The target is a VgrG/Pvc8 family protein from a Vibrio contractile injection system.

Target sequence: MTKLNFTLTVDGLPEDTFVVREYKGYESLSDTLLDNGDTCYGFRYYIDLASRQANLMANNIVDRNAHLKVYRNGEEVQQVNGIVRSFSQGDTGHSHSYYSVTLVPS

Starting binder: EHRFRFLVTAYSEDGVLKLLEKIEKIKKILKKKGKDYKITYYFGYEDDFDDNKNRKPFEMRIEFED

This is the structural model for those sequences.
């Protein structure tokens, strides 16, 4: 059985800080205006995350290098490497806090 | 000149991984030929993370020149 896993890591934070819940990614060779008014310059990923840490702050995360990785049965097979352009905090659930980031090229 | 647009979905984990591998090869070919492409990816779950075991289909839309 093949196990797929996506992870997001941020340099300077423990690798298990975030769990990827959902993402929408854009890639293009030409600059592309998106429906939401943002522009994709190569790639732009909107990633929804969960963490057991409730008080993660944008000033500690924005502009850090970050890596969206794809694993096949625990082996990394692809990655998207960029910087965190934006970071926002959503609701706090039963056992997790919810966050969102935008990952863009450096 | 035509632009091709198609939507591909994958419901299994193996299907998603195979699709991601194929698209990386296609991107390399298009980039080498100077052909533009635009791709949208979607990955997610239907329900809340804590209670959710159902995954939405992985979706990719690609547009490229011919």
């Amino acid at each position: 059985m093949t196990k797929l896993n996506f992870t997001l890591t941020v340099d300077g934070l423990p690798e298990d800080t975030f769990v990827v819940r959902e993402y929408k990614g854009y890639e293009s060779l030409s600059d592309t205006l998106l429906d939401n008014g943002d522009t994709c310059y190569g790639f732009r990923y909107y990633i929804d995350l969960a963490s057991r840490q409730a008080n993660l702050m944008a000033n500690n995360i924005v502009d850090r290098n970050a890596h969206l990785k794809v694993y096949r049965n625990g082996e990394e097979v692809q990655q998207v490497n960029g910087i965190v352009r934006s970071f926002s905090q959503g609701d706090t659930g039963h056992s997790h806090s919810y966050y969102s980031v935008t990952l863009v090229p450096s | 000149e035509h632009r091709f647009r198609f939507l591909v979905t994958a419901y299994s984990e193996d299907g998603v991984l195979k699709l991601l591998e194929k698209i990386e090869k296609i991107k390399k070919i298009l980039k080498k030929k100077g052909k533009d492409y635009k791709i949208t990816y979607y990955f997610g779950y239907e329900d809340d993370f804590d209670d959710n075991k159902n995954r939405k289909p992985f979706e990719m839309r690609i547009e490229f020149e011919d």

Every structure and binding outcome here is a computed prediction, not a measurement.

The first mutant combines K38V and I39G in the binder's second strand, and the modelled interaction gets much weaker. In the starting design, Lys38 rests against target Ser28 and Thr32, while Ile39 pairs its backbone with target Glu27. The mutant cannot be placed reliably on the target. Glycine may loosen the strand that makes this pairing, though the effects of the two changes cannot be separated.

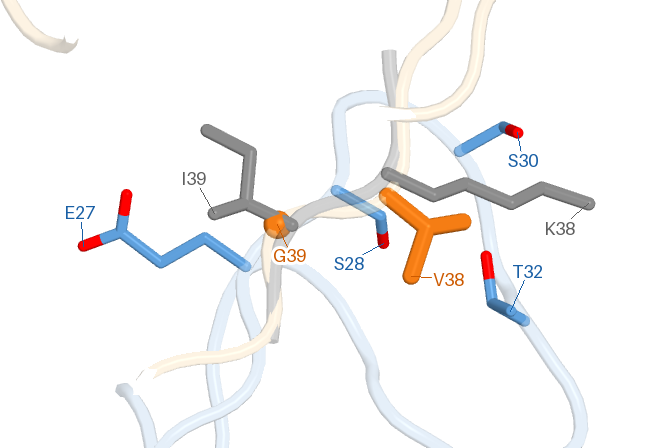
K38V and I39G beside target Glu27, Ser28, Ser30 and Thr32, with old side chains in gray, new ones in orange and target residues in blue. Dashes in these pictures mark polar contacts in a single prediction; only those that persist from model to model count as bonds in the text.

With K27I and D36G, the modelled interaction is far weaker than for the starting design, which remains the current lead. Binder Lys27, in the first helix, forms a salt bridge with target Glu27, and binder Asp36, in the following loop, hydrogen-bonds to target Ser30. Neither replacement has a side chain capable of such bonds, which may be why no dependable bound structure emerges.

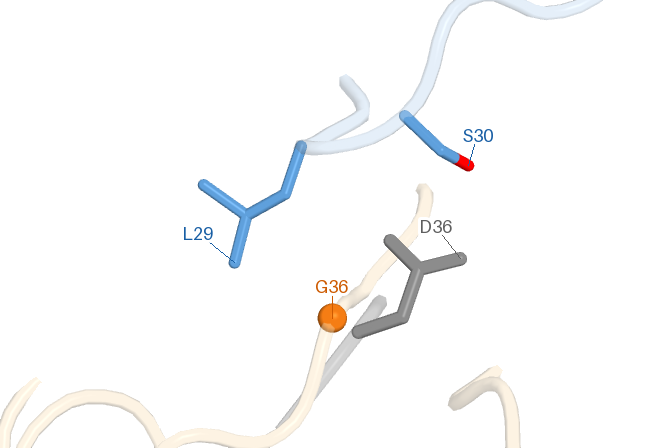
D36G near target Leu29 and Ser30, with the mutant laid onto the earlier design's pose.

Pairing L17T with T40Q greatly weakens the modelled interaction. On the binder's helix, Leu17 touches target Leu4 and Arg72, whereas threonine keeps only Arg72. On its strand, Gln40 retains the contact with target Tyr26 but not Lys24. Binder Leu20 also loses target Phe6 and Val70, and binder Tyr37 its backbone bond to target Leu29. Poorer hydrophobic packing along the helix is one plausible cause.

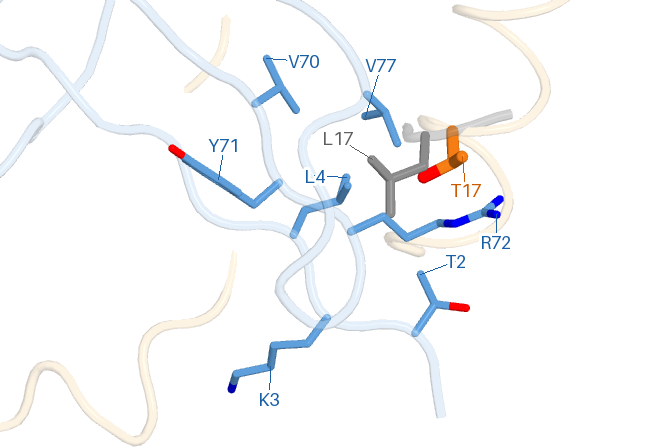
L17T among target residues including Leu4, Val70 and Arg72.

I39E and F43I, both in the binder's second strand, make the modelled interaction much weaker. In the current lead, Ile39 and Phe43 pair their backbones with target Glu27 and Tyr23 respectively, and the Phe43 ring sits against target Leu4, Phe6 and Tyr23. The mutant's position on the target is uncertain, so its contacts cannot be read. The new glutamate may be repelled by target Glu27, and isoleucine may fill the ring's space poorly.

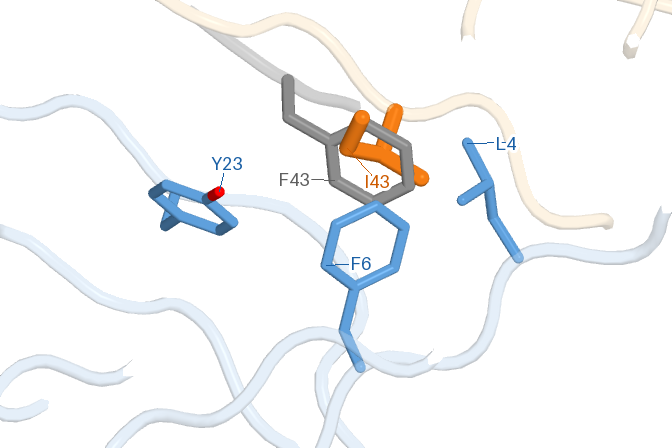
F43I beside target Leu4, Phe6 and Tyr23.

F49Y alone leaves the modelled interaction about the same. Phe49, in a binder loop, lies against target Val19 and Arg21. Tyrosine keeps Val19, trades Arg21 for target Ala50 and His96, and hydrogen-bonds to the histidine, while binder Tyr42 loses its bond to target Glu22. The gains and losses appear to cancel, and the change is not kept.

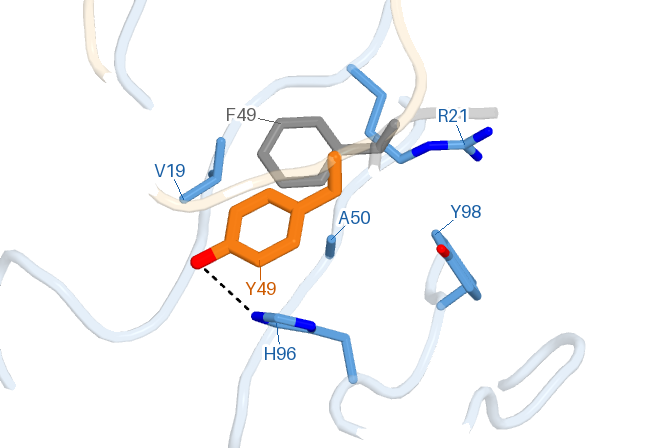
F49Y with target Val19, Arg21, Ala50, His96 and Tyr98.

When V16N is made in the binder's helix, the modelled interaction becomes far weaker. Valine rests on target Leu4, which asparagine only grazes. Nearby, binder Leu20 parts from target Phe6 and Val70, and binder Asp14 from target Thr2. A new hydrogen bond from binder Glu13 to the backbone of target Lys3 does not make up for this. A polar amide seems ill suited to this hydrophobic face, and its effect appears to spread along the helix.

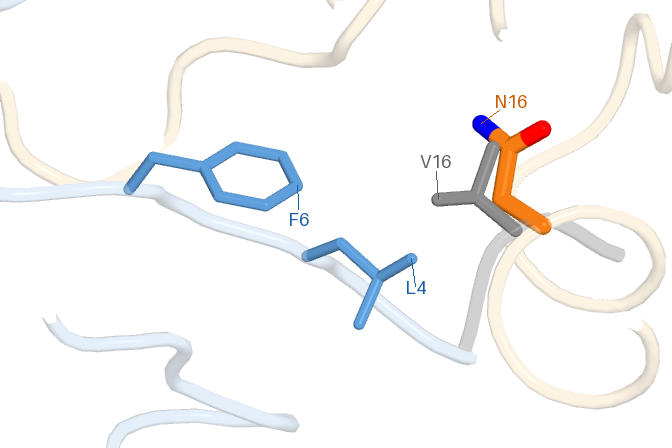
V16N next to target Leu4 and Phe6.

The next mutant carries Y41S and K53Q, and the modelled interaction gets stronger. Binder Tyr41, in the second strand, lies across target Gly25, Glu27 and Tyr45 and hydrogen-bonds to Glu27. Serine gives up all of this but preserves the backbone pairing with Gly25. In a binder loop, Lys53 has no lasting contact, whereas Gln53 bonds through its backbone to target Lys3. Binder Tyr37 loses its backbone bond to target Leu29, and binder Thr40 its contact with target Lys24.

With so many contacts lost, the gain is not easily explained. A small side chain opposite Gly25 may let the strands settle together, or the new loop bond may help. Both changes are carried forward, and this mutant becomes the current lead.

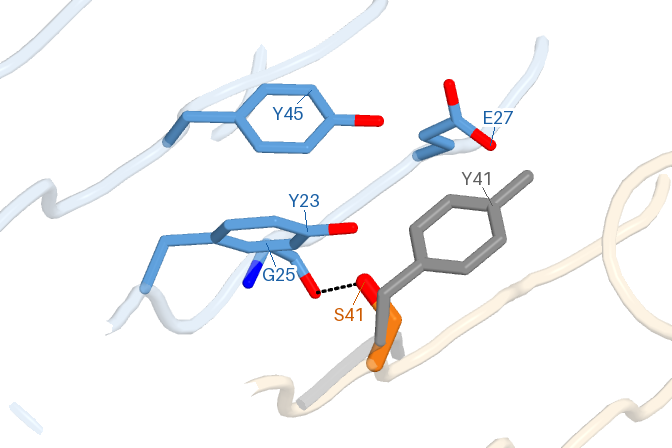
Y41S opposite target Tyr23, Gly25, Glu27 and Tyr45.

L20Y gives a much weaker modelled interaction than the current lead. Leu20, on the binder's helix, fits against target Phe6 and Val70, and its backbone bonds to target Gln78. Tyrosine touches Val70 and Gln78 and hydrogen-bonds to target Tyr23, but loses Phe6 and the backbone bond. Binder Phe43 also comes away from target Leu4. The larger, more polar ring probably disturbs the hydrophobic cluster, a cost that a new salt bridge from binder Lys56 to target Glu22 does not offset.

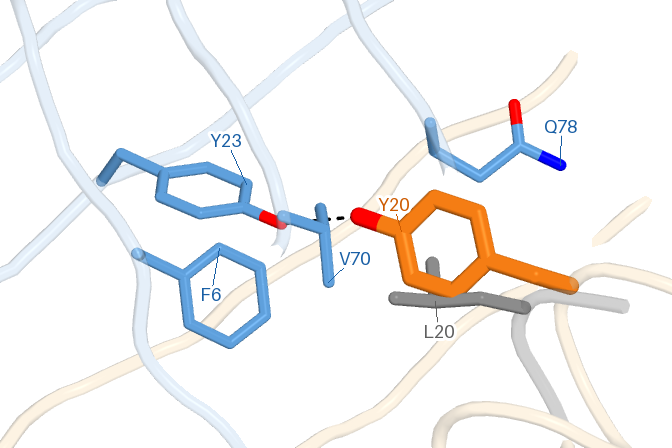
L20Y among target Phe6, Tyr23, Val70 and Gln78.

Together, L17F and F49Y weaken the modelled interaction. At binder position 17, phenylalanine keeps leucine's contacts with target Leu4 and Arg72 and adds target Thr2, Tyr71 and Val77. In the binder loop, Phe49 of the current lead lies against target Ala50, His96 and Tyr98, but Tyr49 finds no stable partner. The loss of the loop contacts or crowding by the new ring on the helix could be responsible. Either way, touching more residues at one position does not ensure a better prediction.

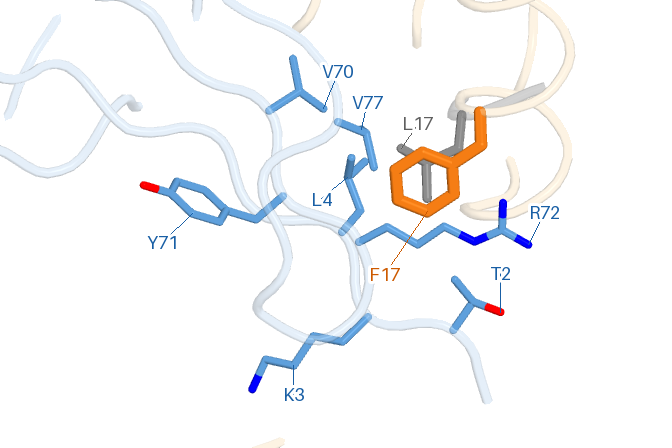
L17F surrounded by target residues including Thr2, Leu4, Tyr71, Arg72 and Val77.

For the mutant with E13A and K56M, the modelled interaction is weaker. Alanine at position 13 of the binder's helix touches target Thr2 and Leu4 just as glutamate does, and neither lysine nor methionine at loop position 56 engages the target consistently. The changed residues' own contacts therefore do not explain the result. Binder Phe43 does lose target Leu4, which may reflect a shift in how the binder sits.

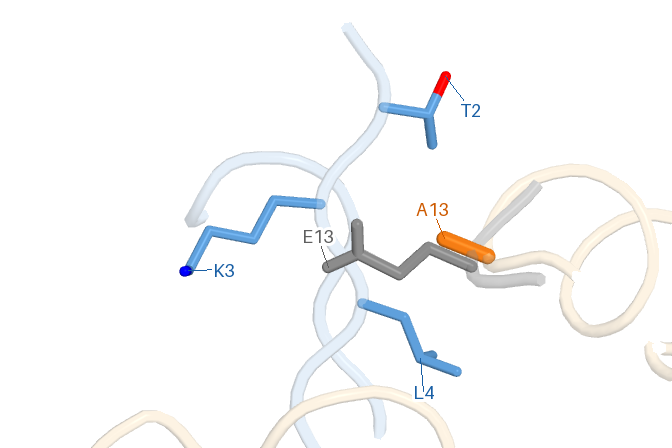
E13A beside target Thr2, Lys3 and Leu4.

D14E, a single change in the binder's helix, makes the modelled interaction stronger. Aspartate touches target Thr2 and forms a salt bridge with target Arg72, while glutamate keeps only the Thr2 contact. The contacts offer no reason for the gain. Glutamate has the same charge but generally suits a helix better than aspartate, so it may steady the segment that faces target Leu4. The mutant becomes the current lead, adding D14E to Y41S and K53Q.

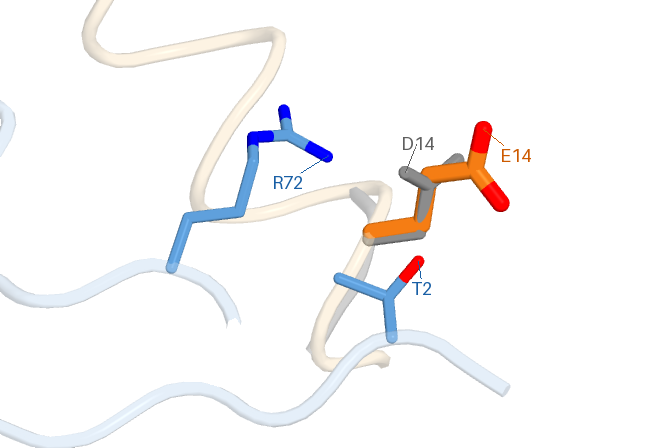
D14E near target Thr2 and Arg72.

With L20F, the modelled interaction gets far weaker. Phenylalanine on the binder's helix reaches target Val70 and Gln78 but lacks leucine's contact with target Phe6 and its backbone bond to Gln78. Binder Val16 loses Phe6 as well, and binder Ser41 drops a hydrogen bond to the backbone of target Gly25. Since tyrosine fares similarly here, the likely problem is the size and shape of an aromatic ring, with or without a hydroxyl.

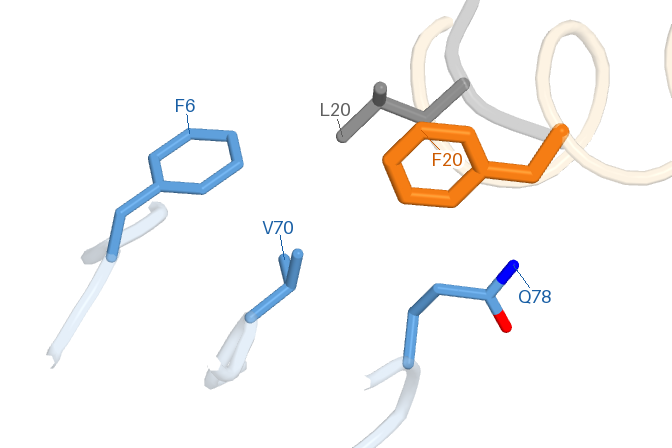
L20F with target Phe6, Val70 and Gln78.

Combining F43L with Y45N in the binder's second strand weakens the modelled interaction. Leu43 keeps target Phe6 and Tyr23, including the backbone pairing, but does not reach target Leu4. Binder Tyr45 lies on target Val20 and Arg21 and hydrogen-bonds to the backbones of Phe6 and Arg21, whereas asparagine only brushes Arg21. Both replacements are smaller and probably leave this end of the interface less well covered, even though binder Phe58 now meets target Phe6.

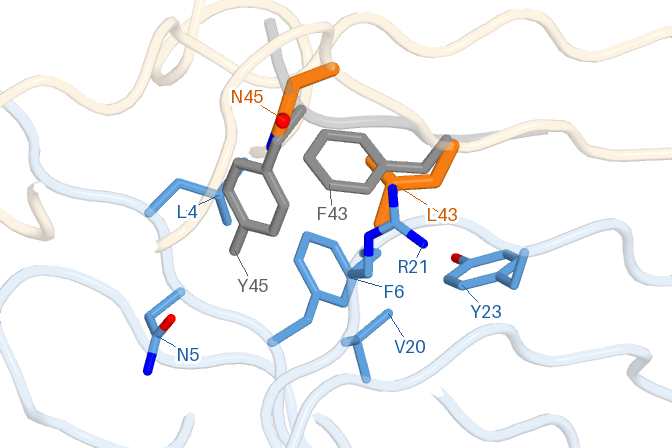
F43L and Y45N alongside target Leu4, Phe6, Val20, Arg21 and Tyr23.

When Y45N is paired with F49Y, the modelled interaction becomes much weaker. Binder Asn45 holds on to target Arg21, backbone pairing included, but lacks tyrosine's contact with target Val20 and its bond to the backbone of target Phe6. Binder position 49 has no lasting contact in either the current lead or the mutant. Binder Val16 and Leu20 both lose Phe6, and this loosening of the helix may be why the drop is larger than with the previous mutant.

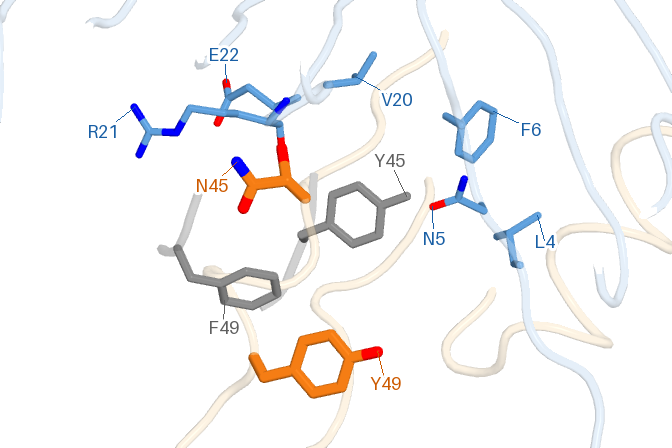
Y45N and F49Y with target residues including Phe6, Val20, Arg21 and Glu22.

E24R and K35I yield a weaker modelled interaction. Glu24, on the binder's helix, rests on target Gln78 and sits near the like-charged target Glu27. Arginine removes that repulsion, but forms no salt bridge with Glu27 and hardly reaches Gln78. At binder loop position 35, lysine and isoleucine both just skim target Leu29. The cost may lie in poorer packing, since binder Val16 also loses target Phe6 and binder Phe43 loses target Leu4.

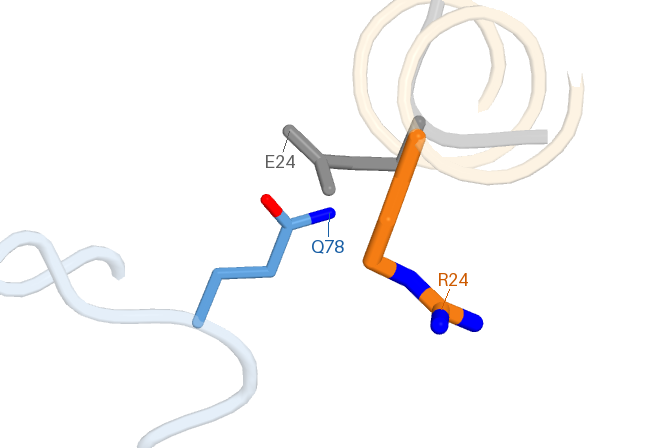
E24R next to target Gln78.

F43M on its own makes the modelled interaction far weaker. Methionine in the binder's strand keeps target Phe6 and Tyr23 and the backbone pairing, but misses target Leu4, which binder Pro57 now touches. Binder Ser41 also loses a hydrogen bond to target Gly25. A flat, rigid ring seems to span this hydrophobic patch better than a non-aromatic side chain, in keeping with the isoleucine and leucine mutants. The contacts do not explain why this change costs more than F43L and Y45N together.

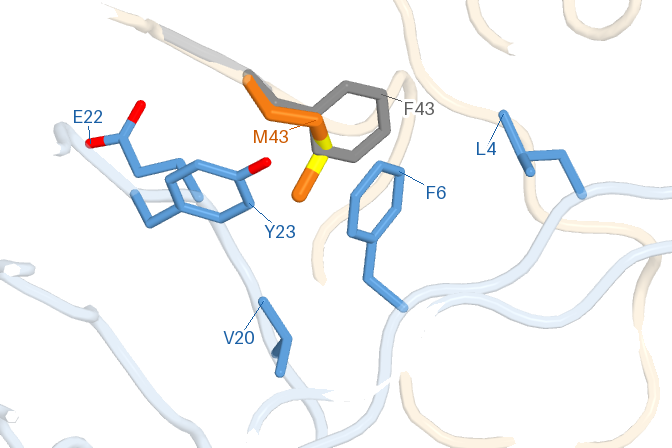
F43M among target Leu4, Phe6, Val20, Glu22 and Tyr23.

The best design overall carries D14E, Y41S and K53Q. Its modelled interaction is much stronger than that of the starting design, and its interface is predicted with confidence.

Final binder: EHRFRFLVTAYSEEGVLKLLEKIEKIKKILKKKGKDYKITSYFGYEDDFDDNQNRKPFEMRIEFED

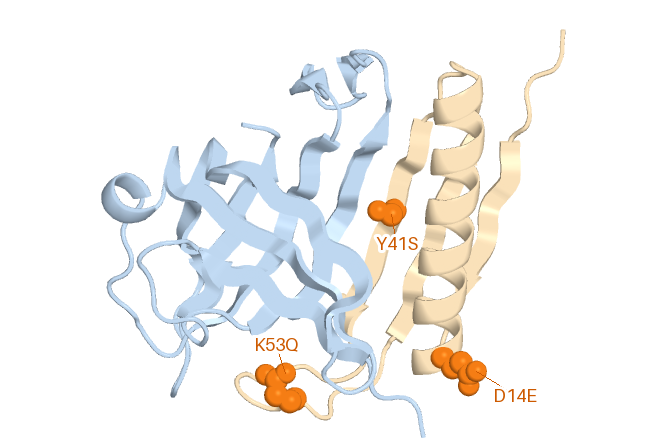
The whole final complex, with the target in pale blue, the binder in pale orange and the side chains changed by D14E, Y41S and K53Q as orange spheres.

The predictions favor a binder that covers the hydrophobic patch of target Leu4, Phe6, Tyr23 and Val70 with both a helix and a strand. The helix does best with aliphatic side chains, namely Val16, Leu17 and Leu20, and with glutamate over aspartate at position 14. The strand pairs its backbone with target Glu27, Gly25, Tyr23 and Arg21 through binder Ile39, Ser41, Phe43 and Tyr45. Phenylalanine is preferred at 43. Tyrosine at 45, a small serine at 41 and glutamine at loop position 53 also appear favorable, as do the polar links from binder Lys27 to target Glu27 and from binder Asp36 to target Ser30, though the evidence for these comes only from paired changes.

The clearest things to avoid in the binder are a polar side chain at 16, an aromatic ring at 20 and the loss of the ring at 43. Paired changes also caution against threonine at 17, glycine or glutamate at 39 and asparagine at 45. Whenever binder Leu20 parts from target Phe6, or binder Phe43 from target Leu4, the modelled interaction is weaker, whatever is gained elsewhere.